Tuning a helical minibinder against a WXG100 family protein

The chemical problem at this site is how to cover a long, mostly greasy surface with a small protein. The target, a WXG100 family type VII secretion protein from Streptosporangiaceae, presents helices rich in methionine, leucine and phenylalanine, with polar and charged side chains scattered among them. The binder has 79 residues and lays two helices along that surface. All structures and outcomes here are computational predictions, and none comes from an assay.

Target sequence: MPKSIILDFDDVLEVSQRLDSAKEHIVPMLTELQNRIHAMCGESFVFPESSVATQETYDKFNTGLTSAMEGISGFASMFRDVLNSMQEMDRNLAGELRKNG

Starting binder: MIKELLENAKNLKALLRNAKSNAKELIKKAKKEKDDDDDDDDDDEEVIIDVLEIAKAIQKILDDIIEPLIKRFKKAMKA

This is the structural model for those sequences.
Amino acid sequence: MPKSIILDFDDVLEVSQRLDSAKEHIVPMLTELQNRIHAMCGESFVFPESSVATQETYDKFNTGLTSAMEGISGFASMFRDVLNSMQEMDRNLAGELRKNG
Amino acid sequence: MIKELLENAKNLKALLRNAKSNAKELIKKAKKEKDDDDDDDDDDEEVIIDVLEIAKAIQKILDDIIEPLIKRFKKAMKA
Repeated sequence: MPKSIILDFDDVLEVSQRLDSAKEHIVPMLTELQNRIHAMCGESFVFPESSVATQETYDKFNTGLTSAMEGISGFASMFRDVLNSMQEMDRNLAGELRKNG
Repeated sequence: MIKELLENAKNLKALLRNAKSNAKELIKKAKKEKDDDDDDDDDDEEVIIDVLEIAKAIQKILDDIIEPLIKRFKKAMKA
């Protein structure tokens, strides 16, 4: 069916599943890190008397990683939308060829 | 559709590389502050280990998923 694009449904599905798995692996690790820092800082969520540079670096890491995790979710969703569109296109094409209205 | 997928894969690659870079910077600063302080704090070591694990997971995503996808999308656009 596809001619100019070598993109198997199995490949697309596998990639989507691997992206979901990767996020499921990383997000709990980020949560554990946040919990560890919270426990170190207590309820105030303020780094110990360490430098402001360490606090800023942690905030940058946390923000960047959160953005990356959202990016994984967005890409996985887009990849799944492509898969759905490919499946819809195959069904519609078959219908259009049979029932050219 | 492939062009859009490639652009989004490149954007995700950039986000992941940035997160990895931030993780490495955090580890480097945490290690430098630990070396400068006479205090030997196990909690700081645990933070470093956690961040390193995340950085490794990010690198694995880049190597195992994103880079191969970008290669495949580029090849598909060329064909």

Mutations are always in the binder. Each mutant is built on and compared with the working design, meaning the best one so far, which at first is the starting binder.

D43Y/I61Y/F73S is predicted to destabilize the complex severely, and no reliable binding mode emerges. In the starting binder, Asp43 lies against target Met40, Ile61 against target Ala22, and Phe73 against target Phe79. The tyrosines may crowd their sites, while serine gives up a contact between aromatic rings, but these effects cannot be separated.

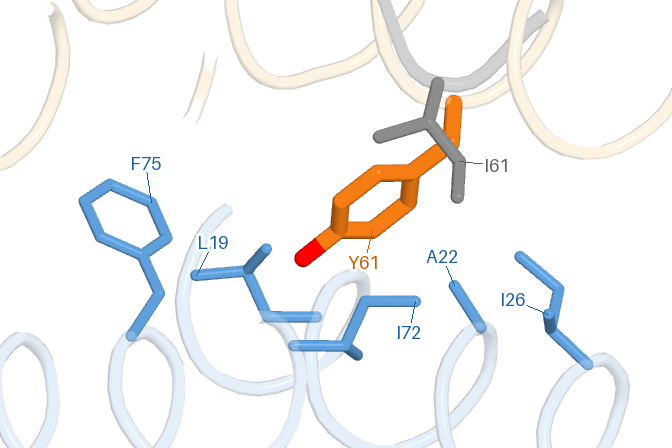
I61Y near target Leu19, Ala22, Ile26, Ile72 and Phe75, with the old side chain gray, the new one orange and target residues blue. The close-ups each come from a single predicted structure, whose polar contacts are dashed; the discussion ignores those that don't recur across predictions.

With L15N/N22G/E46A, the modelled interface deteriorates. Binder Asn15 still reaches target Ala68 but loses Ser67. Gly22 cannot make the hydrogen bond that Asn22 donates to the backbone of target Lys60, and Ala46 cannot form the salt bridge from Glu46 to target Arg36. Glycine also tends to weaken helices, so all three mutations are plausible contributors.

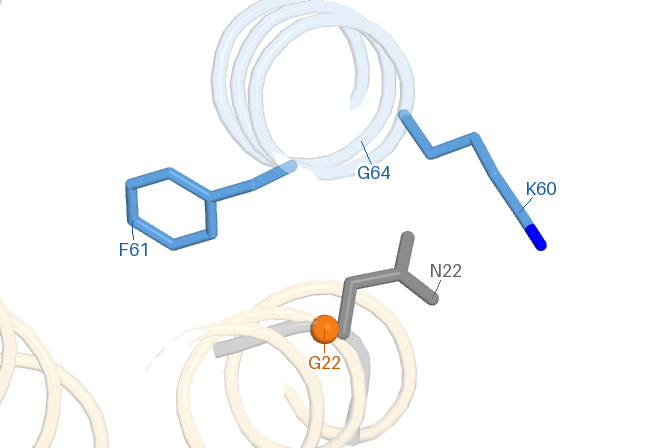
N22G beside target Lys60, Phe61 and Gly64.

L26F/D44Y/E53R ranks better and becomes the working design. Binder Phe26 keeps the leucine's contacts with target Thr57 and Tyr58, and trades Phe61 for Phe47 and Thr54. Binder Tyr44 also meets target Phe47, where the aspartate only grazed Met40, and Arg53 rests more fully on target Met29 than the glutamate does. Burying more nonpolar surface around the target's loop is a likely benefit, though no single mutation can take the credit.

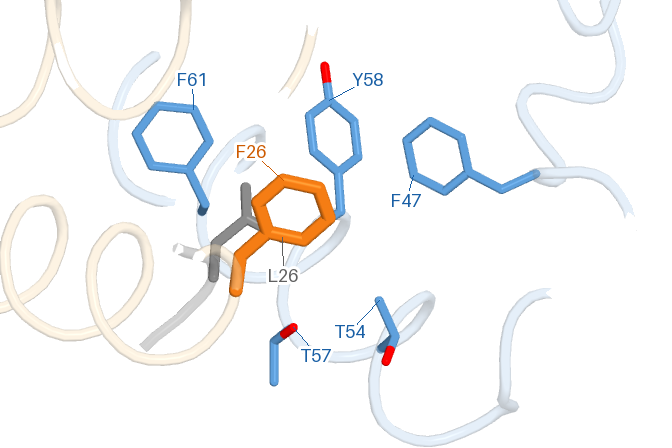
L26F among target Phe47, Thr54, Thr57, Tyr58 and Phe61.

E4G/L12A/D50E is expected to hurt. Binder Leu12 sits against target Gly71, Ile72 and Phe75, whereas alanine just brushes Phe75, and Gly4 nearly loses contact with target Met78. Glu50 drops the aspartate's salt bridge to target Arg36, although binder Glu46 pairs with that arginine. I suspect the lost hydrophobic packing matters most.

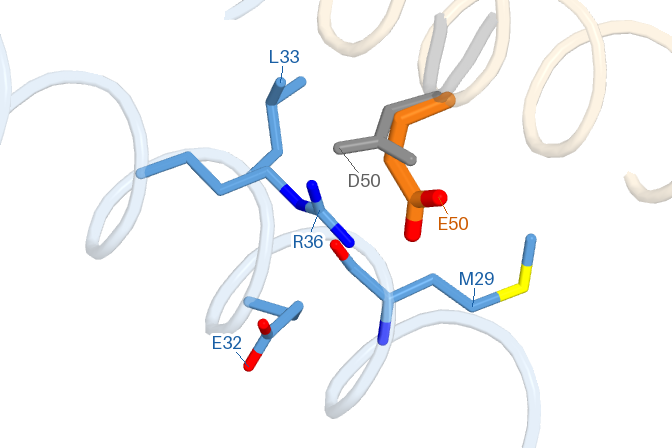
D50E near target Met29, Glu32, Leu33 and Arg36.

M1F/A9G/L15S is predicted to be deleterious. Binder Phe1 fails to hold the methionine's contact with target Val82, Gly9 withdraws from target Phe75, and Ser15 retains target Ala68 but not Ser67. The first helix probably pays for thinner coverage at several points at once.

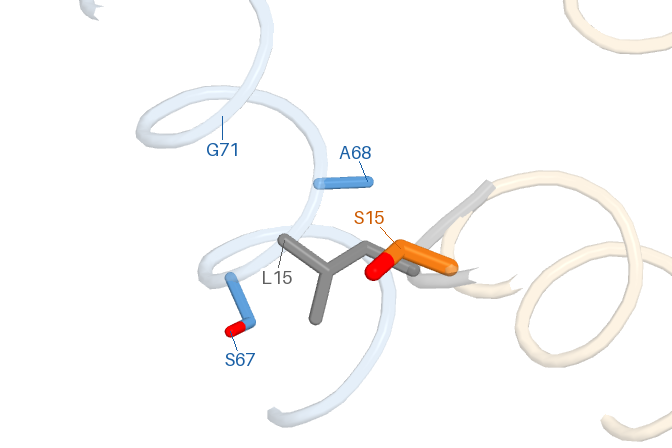
L15S facing target Ser67, Ala68 and Gly71.

D50T is predicted to be neutral, and the working design keeps its aspartate. The threonine touches target Met29 and Leu33 but cannot form a salt bridge with target Arg36, which pairs with binder Asp43 instead. This charge pair appears replaceable, perhaps because the binder has other acidic residues nearby.

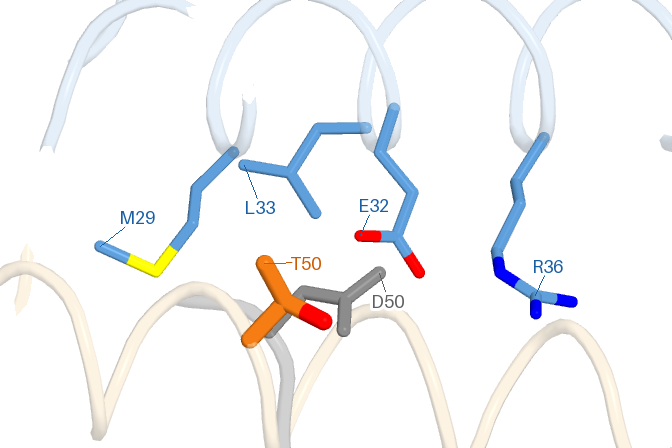
D50T alongside target Met29, Glu32, Leu33 and Arg36.

L12Y/A23N/A57F ranks far worse, leaving the binder without a dependable placement. The original Leu12 nestles against target Gly71, Ile72 and Phe75, Ala23 against target Phe61, and Ala57 against target Ile26. Two large rings may not fit, and asparagine puts a polar amide beside a phenylalanine. Any of these could be responsible.

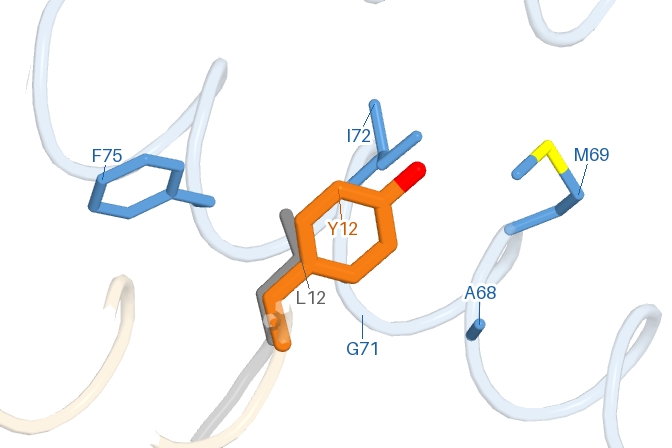
L12Y next to target Ala68, Met69, Gly71, Ile72 and Phe75.

With A23W, the modelled interface improves, and this mutant is the new working design. Alanine reaches only target Phe61, while tryptophan spans both Tyr58 and Phe61. Contacts along the first helix adjust too, with binder Ala19 gaining target Phe61 and binder Leu15 losing target Ala68. Since this is a single mutation, the gain belongs to the tryptophan, most likely because its broad indole fills spare room beside two aromatic rings.

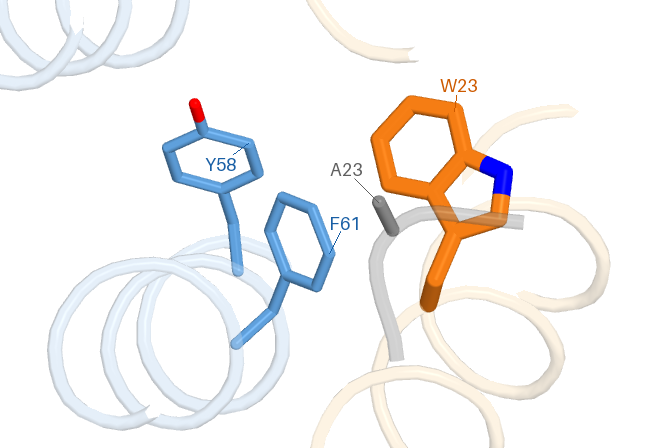
A23W against target Tyr58 and Phe61.

D50Q/I54F/A76R is predicted to be strongly deleterious. Binder Gln50 loses the salt bridge to target Arg36, but the threonine mutant tolerates that loss. Phe54 contacts target Ile26, Met29 and Leu33 in place of the isoleucine's Met29 and Leu30, and Arg76 only skims target Leu7, which the alanine sits against. Binder Trp23 also loses target Tyr58, suggesting that the added bulk disturbs the fit further away.

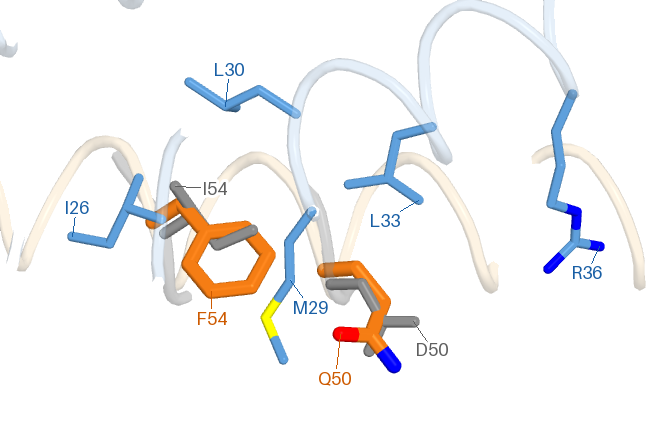
I54F and D50Q near target Ile26, Met29, Leu30, Leu33 and Arg36.

K34W/F73M/A76I ranks about the same and is not carried forward. Binder Met73 preserves the phenylalanine's contacts with target Leu7, Val12, Phe79, Val82 and Met86, so a flexible hydrophobe seems able to serve here. Ile76 adds target Ile5 and Met86, and Trp34 exchanges target Phe45 for Met40. Meanwhile, binder Arg72 loses its salt bridge to target Asp11, so gains and losses may cancel.

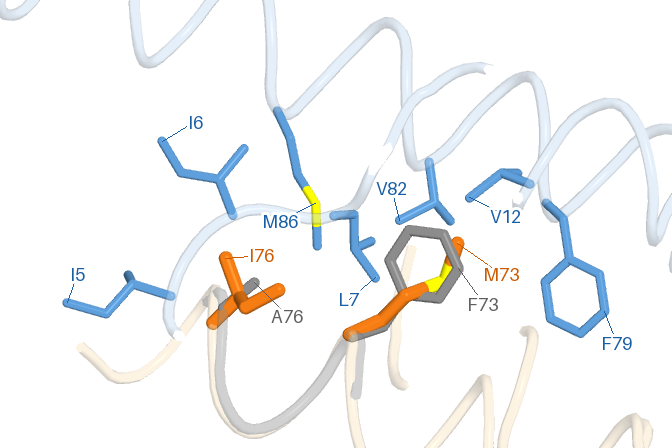
F73M and A76I among target Ile5, Ile6, Leu7, Val12, Phe79, Val82 and Met86.

A19Q is expected to hurt badly. Binder Ala19 lies against target Phe61 and Gly64, and glutamine keeps only Gly64. Binder Leu5, Leu12 and Asn22 each lose a contact as well. A glycine on the target lets the opposing helix come very close, so the likely explanation is that a longer, polar side chain has no comfortable place here.

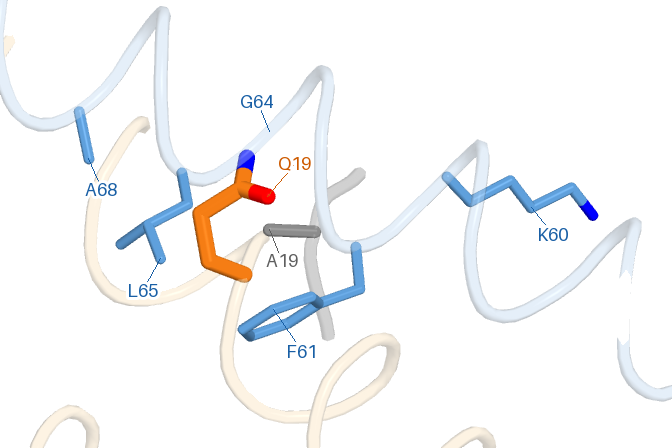
A19Q opposite target Lys60, Phe61, Gly64, Leu65 and Ala68.

For K29T/I70Y/M77F, the modelled interface deteriorates sharply, and the binder's position becomes uncertain. In the working design, Lys29 touches target Thr54 and hydrogen bonds to Thr57, Ile70 meets target Phe75 and Phe79, and Met77 meets target Met86. Threonine may be too short for that hydrogen bond, and the two rigid rings may suit their sites less well than the aliphatic chains.

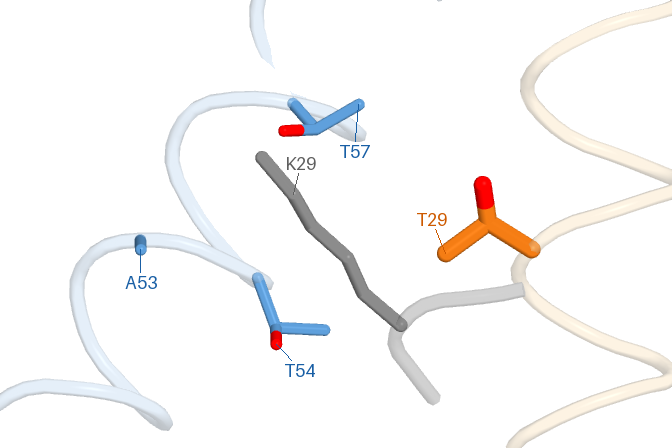
K29T near target Ala53, Thr54 and Thr57, with the mutant overlaid on the working design's pose.

Y44K/V47I/I70F also ranks far worse, with no trustworthy model of the complex. It replaces binder Tyr44, which covers target Met40, with a charged residue, and enlarges Val47, which sits by target Arg36, Ile37 and Met40. It is also another mutant with a ring at binder position 70, opposite target Phe75 and Phe79. That makes aromatic bulk there suspect, though neither mutant tests it alone.

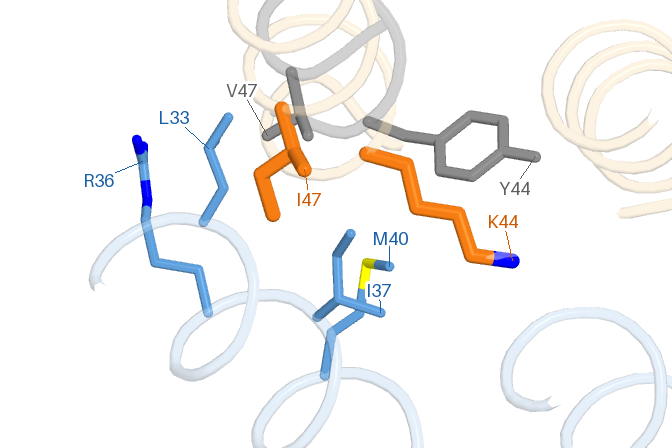
V47I and Y44K by target Leu33, Arg36, Ile37 and Met40.

L5A/A30M/E33F is predicted to destabilize the complex greatly. Alanine keeps little of binder Leu5's hold on target Phe75, Met78 and Phe79. Phe33 cannot reproduce the glutamate's hydrogen bonds to target Ser50 and the backbone of Ser51, and it loses target Phe45 too. Met30 gains contact with target Met40 and Thr54, apparently too little to offset losses at both ends of the helix.

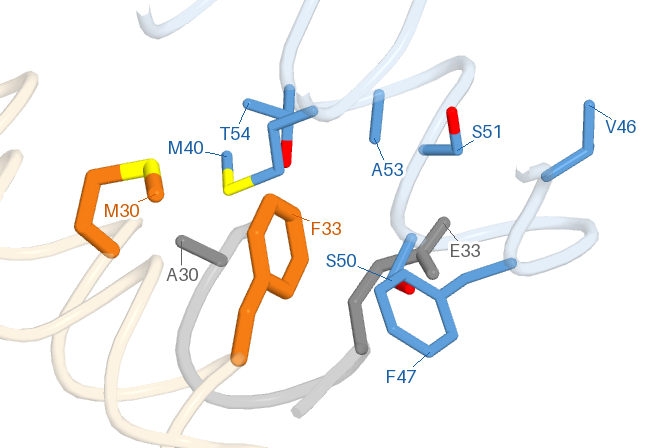
E33F and A30M near target Met40, Val46, Phe47, Ser50, Ser51, Ala53 and Thr54.

K3E/A55T/A79H is predicted to be beneficial and takes over as the working design. Binder positions 3 and 79 have no persistent target contact before or after. Thr55 lightly touches target Phe61 and Leu65, where alanine grazes only Leu65. Other contacts come and go, including a new one between binder Leu5 and target Val82, but they do not clearly explain the gain.

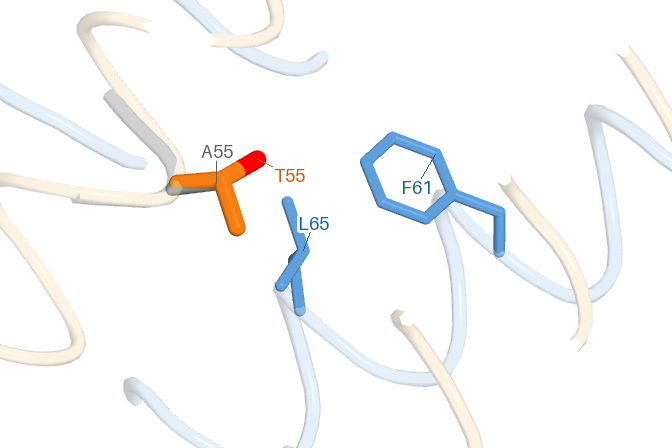
A55T beside target Phe61 and Leu65.

I61T ranks much worse. Binder Ile61 rests on target Ile72, whereas threonine makes only glancing contact with target Ala22, Ile26 and Ile72. The binder shifts, and its Leu5, Leu15 and Ala19 each lose a partner. Both side chains are beta-branched, so the smaller size and the hydroxyl in a nonpolar setting are the likely problems. Together with the earlier tyrosine mutant, this suggests that a medium aliphatic residue fits best.

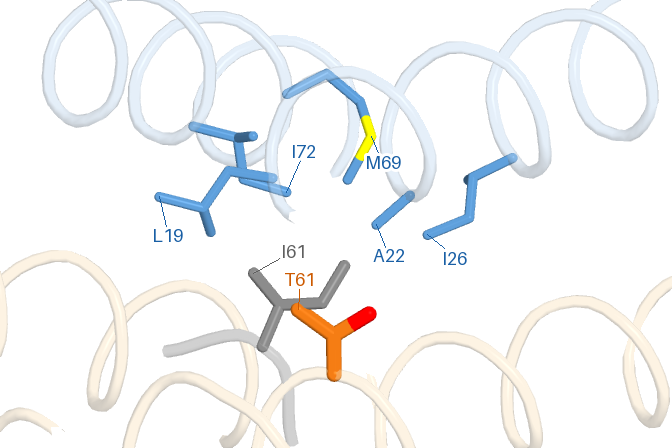
I61T among target Leu19, Ala22, Ile26, Met69 and Ile72.

With A9G/K29E/V47I, the modelled interface deteriorates. The contacts at binder positions 9 and 47 scarcely change. Glu29 still touches the target, but the lysine's hydrogen bond to target Thr57 gives way to a backbone hydrogen bond with Thr54. Binder Glu33 and Lys34 both let go of target Phe45, and Glu33 loses its hydrogen bond to target Ser50. A looser hold on this region may be the cost, perhaps compounded by glycine in the helix.

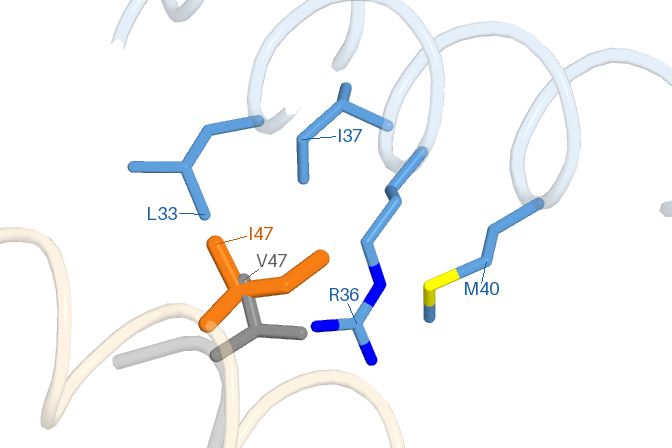
V47I next to target Leu33, Arg36, Ile37 and Met40.

K29Y is predicted to be deleterious. The tyrosine lies against target Ala53 and Thr54 without making the hydrogen bond to Thr57. Once again, binder Glu33 and Lys34 lose target Phe45. This single mutation supports the idea that lysine's long, flexible chain and terminal amine suit the site and help keep neighboring contacts in place.

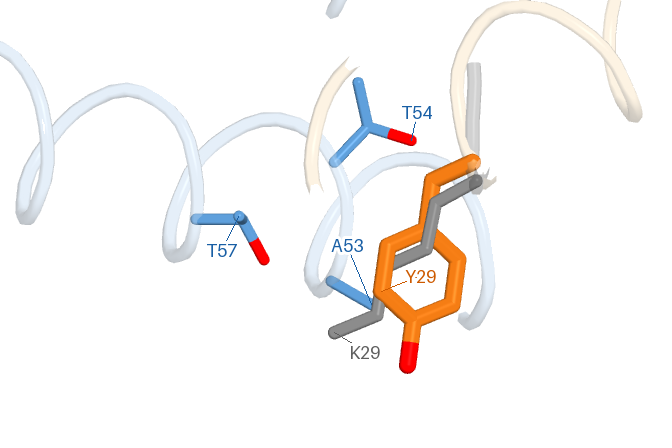
K29Y beside target Ala53, Thr54 and Thr57.

L15F/V51M/K75I is expected to hurt substantially. Binder Phe15 adds target Ala68 to its contact with Ser67, and Ile75 stays on target Ile6 as the lysine does. Met51 trades the valine's contact with target Leu33 for Tyr58 while keeping Phe61. Elsewhere, binder Leu16 loses target Ala68 and binder Ala19 loses target Gly64. Larger side chains may be prying the helices apart, although the contacts alone do not account for so large a drop.

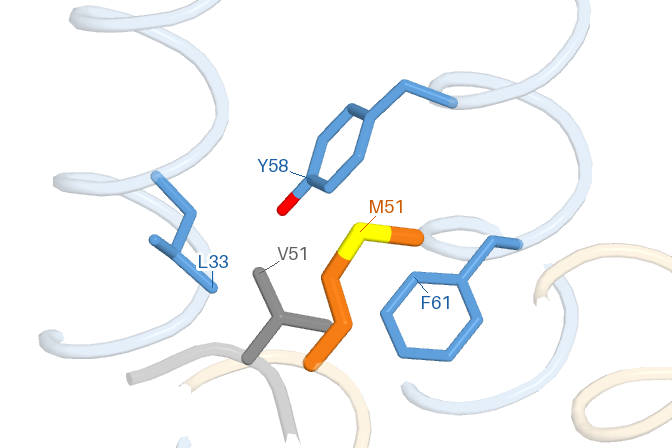
V51M near target Leu33, Tyr58 and Phe61.

The best design overall therefore carries K3E/A23W/L26F/D44Y/E53R/A55T/A79H. It ranks far better than the starting binder, and its interface is predicted with confidence.

Final binder: MIEELLENAKNLKALLRNAKSNWKEFIKKAKKEKDDDDDDDDDYEEVIIDVLRITKAIQKILDDIIEPLIKRFKKAMKH

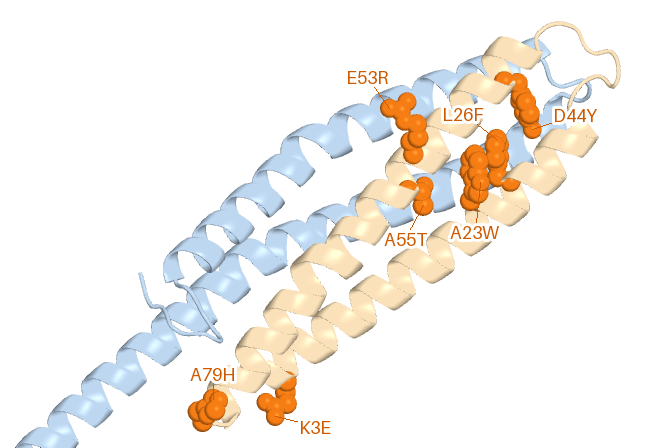
The whole final complex, with the target pale blue, the binder pale orange and side chains that differ from the start shown as orange spheres.

For this target, the predictions favor continuous hydrophobic coverage with side chains sized to each site. On the binder's first helix, that means leucines at 5 and 12 around target Phe75, a small alanine at 19 opposite target Gly64, and tryptophan at 23 against target Tyr58 and Phe61. Phenylalanine at binder position 26 and tyrosine at 44 are favored as part of a group. The second helix does best with aliphatic residues such as Val51, Ile54, Ile61 and Ile70, plus a large hydrophobe at 73, where phenylalanine or methionine covers the patch around target Phe79 and Met86.

Among polar contacts, the predictions favor binder Lys29 reaching target Thr57 and, less certainly, binder Glu33 reaching target Ser50, while the salt bridge from binder Asp50 to target Arg36 appears dispensable. They argue most directly against glutamine at binder position 19, threonine at 61 and tyrosine at 29. Trimming the binder's leucines, adding helical glycines and placing rings at 12, 54, 61 or 70 also look unfavorable, though that evidence comes only from mutants with several changes.